The target is pyroglutamyl-peptidase I from Methylocapsa palsarum.

Target sequence: MAERLQANLTGSSPIRILVTGFGSFPGVPQNPTARLVAALARQRARFVRLGVDLHLCVLPVTYFGAPETMEALISSLRPHAVLHFGYAVRRRAVCVETRALNHASVLRADANGSSPSRASIDEAPFVAVSALPYRRIAVSFRRAGLKSAVSIDAGDYVCNHIFLRSLMAMKTGAAGFVHIPPVRRAGQQRSALPSHRPDFETVGRAAFFAILETARSLRAAHARPPGLDPRAQGA

Starting nanobody (both chains numbered sequentially): EVQLVESGGGLVQAGGSLRLFCAASGFAVSSYPMAWLRQAPGKRREWVALILRSGNTYYADSVKDRFTISRDNAKNTVSLQMNSLKPEDTAIYFCARSRGAKFDLWGQGTQVTVSS

Backbone model:
């Protein structure tokens, strides 16, 4: 009893995670990641009980405004990690992005009709790599019944732009990006096989566990003693 | 020169209300996310409220439903309406501008004291 209570006190410091979805953009009047954010908001009590201080936002799909919004939230909340959920119309699996490229298409307009003025997003290196456990996050999606893989190509549009800016804003590199594939439309019959179009409830459950895996990884990193613990190599 | 100046602090009884103001000069408050933070004696500075360029607002759990951040673009001010004040709200309150994932501009602060 006393030992378990002691462990809960030392191991229950909240991990603050900022989770974002995205709003509508041309061809996508209802972005499933905005719906995902709403579903996660209903789970806040569960996250609190599991030691996660969850903060949620739906970002616009814009080159100007969305990065500034994300940066202001990071400044205010000082989250331990940021995890973005974006919608990828052409993907066939949940893709957990490993990196962002410092490159943007100057020809593609965002939801406000704006495009970047240059191909380079920031004075950052050409590649920014996530410090999140993207491989374990992909496993957590697979354990929830979704096709999932890691990806090295977040694209050259608003999603990749936000991901790079988050990696730069999070000094630890603790920012991640998950692309979800098209979800099954309401009333569409469920497939018996894992499909290109998972149902929304499965995506919501999988996102819940991916957030927990992110928090677990951050908590393990904070708890490691310097230099003397053989467990420093893994979670 | 850019600056932020807070005003409206003072002494108030528990359960009372107070409104803080932050006047900006050298830039438009509508062009940046703006925040209120506070620092109680012996404690770290903590974030209180945020207003985004869009007008969307966010609050720390300790003040949610009691405090309201707002912006007046014509007067170039940000304000914080504080209701149902508690002794734990006693602090120096700072207005800040968010830029580049940090608060790059701060006012000198205004003292709020809530007596029991």

All structures and binding effects described here were computed, not measured.

## Variant 1: S98T

The mutation S98T, in the binder's CDR3, was predicted to be helpful. Ser98 had rested against Ala72 on a target helix, and Thr98 kept that contact. Threonine retains the hydroxyl and adds a methyl group, which may have fitted the small, nonpolar alanine more snugly. This variant became the current lead.

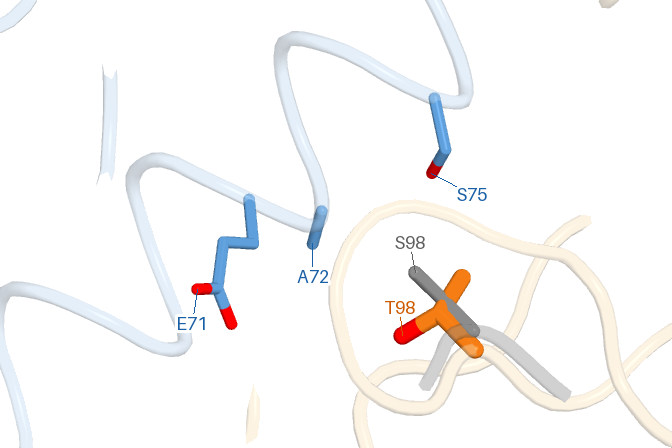
S98T near target Glu71, Ala72 and Ser75, with the old side chain in gray, the new one in orange and target residues in blue. Here and below, any dashes link polar atoms that lie close in one sampled model; the discussion ignores those that don't recur across predictions.

## Variant 2: R99L

With R99L, also in CDR3, predicted binding was reduced. Neither arginine nor leucine made a lasting contact with the target, so the contacts did not explain the loss. An effect on the loop's shape or charge was possible. Arg99 was kept.

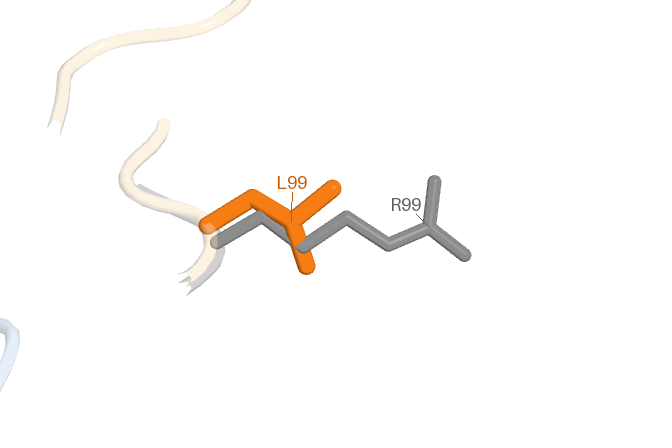
R99L, with no target residue close enough to be drawn.

## Variant 3: R53I

R53I, in CDR2, left predicted binding essentially unchanged. The binder's Arg53 had lain against target Glu68 and formed a salt bridge with it, whereas isoleucine did not engage the target. The bridge apparently added little, as often happens when water competes for exposed charges. The mutation was not carried forward.

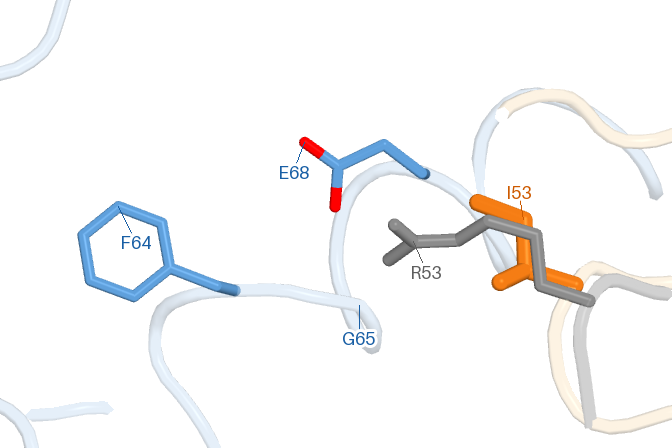
R53I near target Phe64, Gly65 and Glu68.

## Variant 4: T98L

T98L was predicted to be very harmful. Threonine had touched target Ala72, but with leucine the binder could not be placed reliably. Since serine was accepted and threonine favored, the likely reading was that this spot had room for only a small side chain, although the lost hydroxyl may also have mattered. Thr98 stayed.

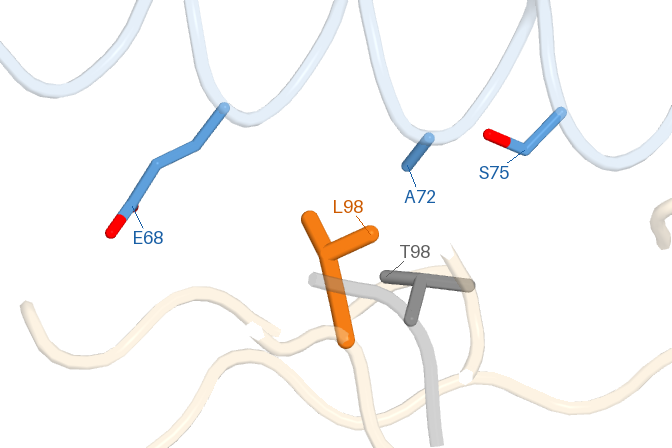
T98L near target Glu68, Ala72 and Ser75.

## Variant 5: Y58A

Predicted binding fell sharply with Y58A, in CDR2. The binder's tyrosine had leaned on target Leu73, and the alanine variant had no dependable binding geometry. An aromatic ring can cover a leucine far more fully than a methyl group can, so the mutation probably removed an important hydrophobic contact. The current lead kept Tyr58.

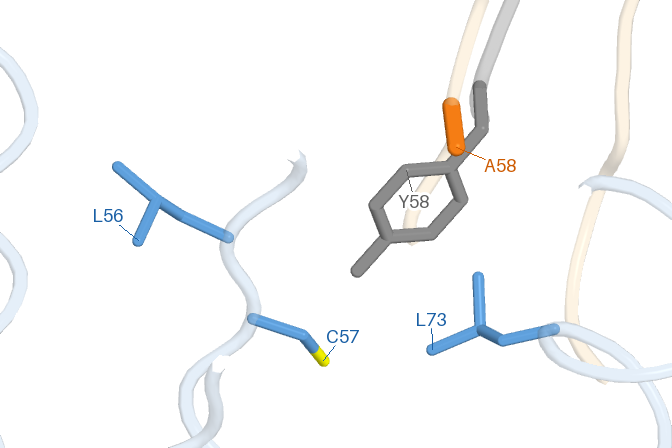
Y58A near target Leu56, Cys57 and Leu73.

## Variant 6: A101D

The CDR3 mutation A101D greatly reduced predicted binding. Ala101 had nestled against target Glu71 and Ala169, and with aspartate the position of the binder became uncertain. A carboxylate beside Glu71 could have been repelled, though the added bulk might have been enough to upset the fit. Alanine was retained.

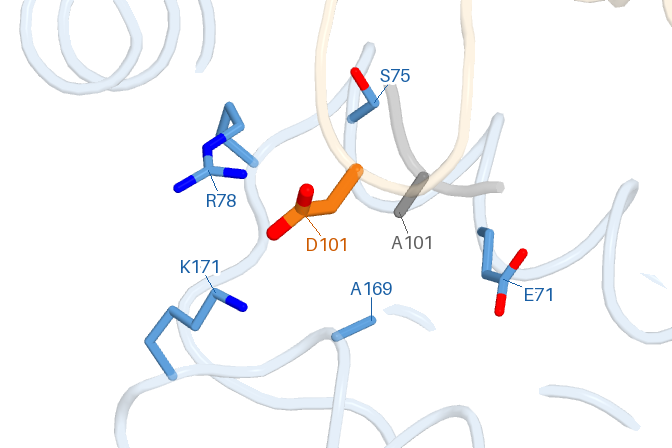
A101D near target Glu71, Ser75, Arg78, Ala169 and Lys171.

## Variant 7: F103V

F103V, further along CDR3, was predicted to be strongly harmful. The ring of Phe103 had lain across target Ser75 and Ser76, and no convincing complex emerged with valine. The shorter side chain, branched close to the backbone, may have altered how the loop sat. The mutation was dropped.

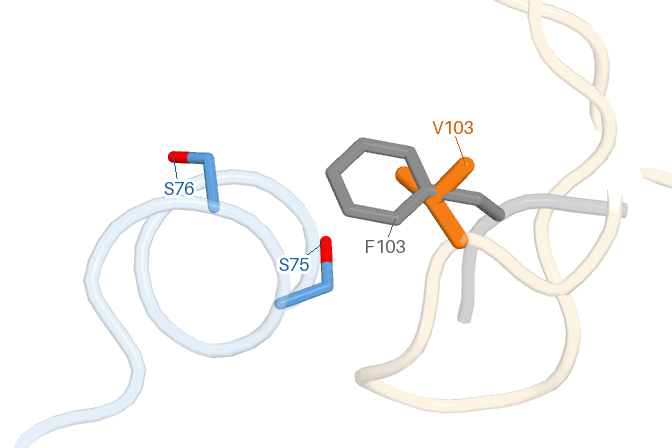
F103V near target Ser75 and Ser76.

## Variant 8: P33E

In CDR1, P33E caused a large drop in predicted binding. Pro33 had touched target Ala72, while the glutamate variant gave no trustworthy arrangement. The mutation replaced a compact, rigid residue with a flexible acid near target Glu68, so charge repulsion, crowding or a looser backbone could each have contributed. Pro33 remained.

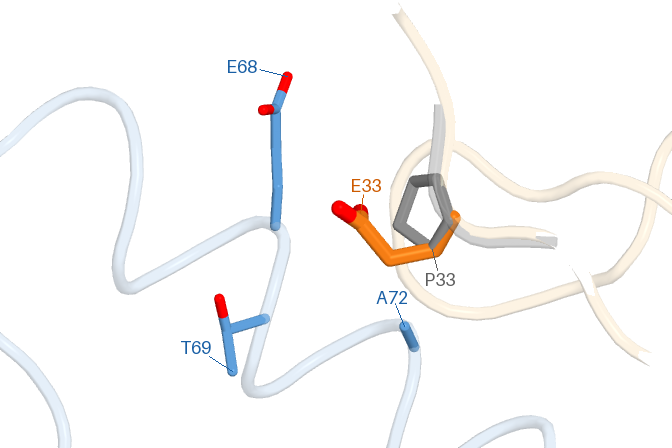
P33E laid onto the earlier design's pose, near target Glu68, Thr69 and Ala72.

## Variant 9: F103I

Predicted binding was much reduced by F103I. As with valine, replacing the phenylalanine that met target Ser75 and Ser76 left the binder without a well-defined placement. Both replacements were hydrophobic and branched at the beta carbon, suggesting that this shape suited the position poorly and that hydrophobicity alone was not enough. The current lead stood.

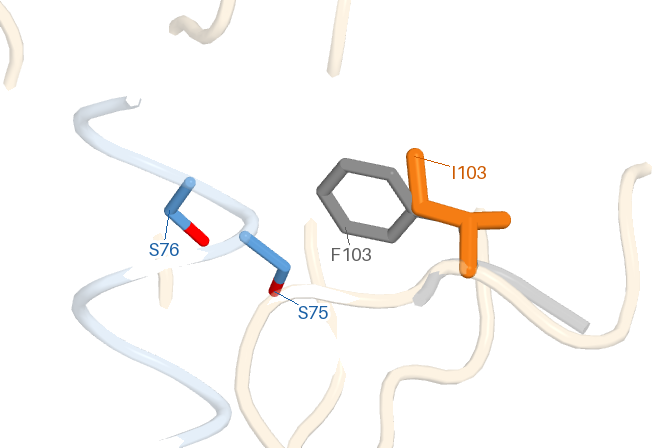
F103I laid onto the earlier design's pose, near target Ser75 and Ser76.

## Variant 10: A101K

A101K was predicted to be highly harmful. Lysine might in principle have paired with target Glu71, but the alanine's contacts with Glu71 and Ala169 gave way to an unreliable model of the complex. With both charges disfavored, simple repulsion could not be the whole explanation. More likely the space was too tight for a larger, charged group, and Ala101 was kept.

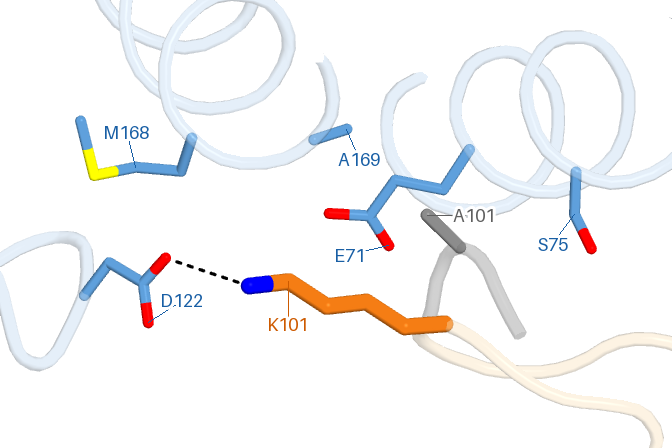
A101K near target Glu71, Ser75, Asp122, Met168 and Ala169.

## Variant 11: K102I

The CDR3 mutation K102I reduced predicted binding. Lys102 had only grazed target Ser75, whereas isoleucine met Arg4 near the target's N-terminus, and the binder's framework Trp47 gained a hydrogen bond to target Ser76. These additions did not explain the decline, a reminder that new contacts need not make a better design. Lys102 stayed.

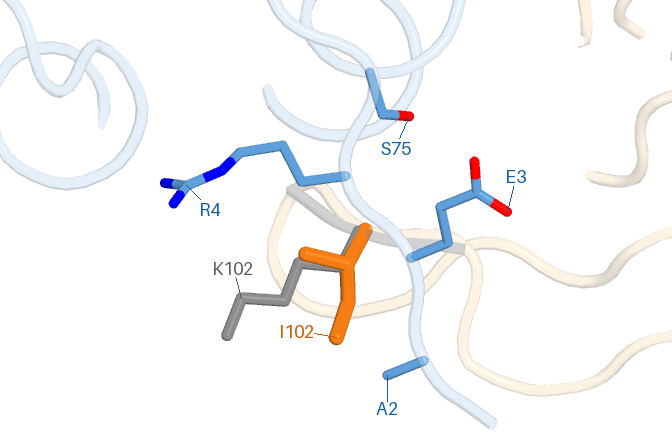
K102I near target Ala2, Glu3, Arg4 and Ser75.

## Variant 12: F103Q

With F103Q, predicted binding was greatly improved. Phenylalanine had contacted target Ser75 and Ser76, but glutamine had no persistent partner on the target, and the whole binder shifted. Its Leu52 now reached target Leu73, while Tyr58 settled against target Leu77 and hydrogen-bonded to the backbone of target Leu56. In exchange, the binder's Pro33 and Leu50 lost their packing with target Ala72, and Arg53 lost its salt bridge to target Glu68.

The benefit therefore seemed indirect, arising from a better seating of CDR2 on the target's leucines. Glutamine, polar and unbranched at the beta carbon, may have allowed a rearrangement that valine and isoleucine did not. This variant, carrying S98T+F103Q, became the current lead.

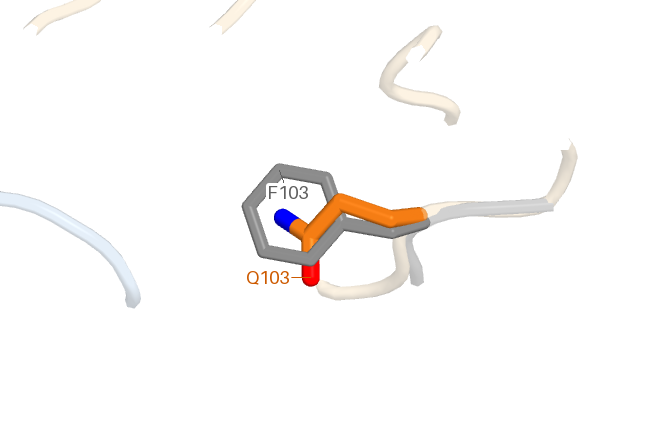
F103Q, with the old binder laid onto the new pose and no target residue close enough to be drawn.

## Variant 13: L50E

L50E, in CDR2, was predicted to be severely harmful. Leu50 had made only glancing contact with target Ala72, Leu73 and Ser76, yet glutamate left the binding mode unresolved. A charge beside this largely nonpolar patch would probably have lost water without finding a compensating partner. Leucine was retained.

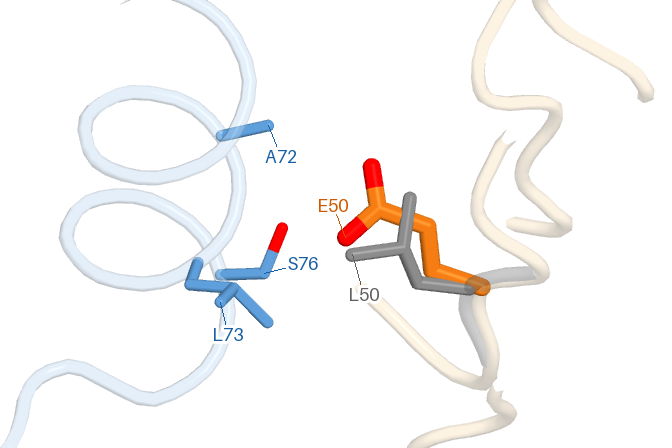
L50E laid onto the earlier design's pose, near target Ala72, Leu73 and Ser76.

## Variant 14: Y59F

Predicted binding was about the same after Y59F, in CDR2. Tyr59 had just brushed target Leu77, and phenylalanine made no consistent contact. The hydroxyl thus appeared dispensable, but removing it brought no clear gain, and the mutation was not adopted.

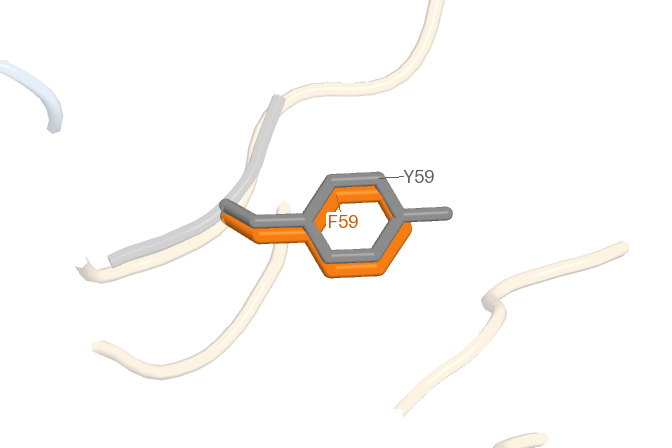
Y59F, with no target residue close enough to be drawn.

## The resulting design

The best design overall was S98T+F103Q. Its predicted binding was far better than that of the starting nanobody, though the modelled interface earned only moderate confidence.

Final sequence: EVQLVESGGGLVQAGGSLRLFCAASGFAVSSYPMAWLRQAPGKRREWVALILRSGNTYYADSVKDRFTISRDNAKNTVSLQMNSLKPEDTAIYFCARTRGAKQDLWGQGTQVTVSS

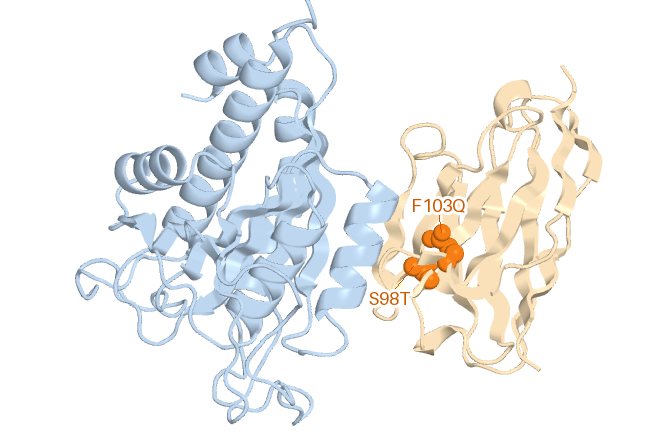
The whole final complex, with the target in pale blue, the binder in pale orange and the side chains that differ from the start as orange spheres.

## What this target wants from a binder

The predictions favored aromatic and hydrophobic side chains against the target helix spanning Thr69 to Leu77. The binder's Tyr58 covered Leu73 and Leu77 while hydrogen-bonding to the backbone of Leu56. Its Leu52 met target Thr69 and Leu73, and its Trp47 met target Ser76 and Leu77. A backbone-to-backbone hydrogen bond joined binder Gly100 to target Ala72. Binder Asp61 remained near the like charge of target Asp53, a possible weakness that was never tested.

Elsewhere on the binder, the predictions favored glutamine at 103 and leucine at 50. Before the pose shifted, they also favored small residues at 98 (threonine) and 101 (alanine), proline at 33, and the original Arg99 and Lys102, while the Arg53 salt bridge appeared optional. They argued against shrinking Tyr58, putting leucine at 98 or valine or isoleucine at 103, and introducing an acid at 33 or 50 or either charge at 101.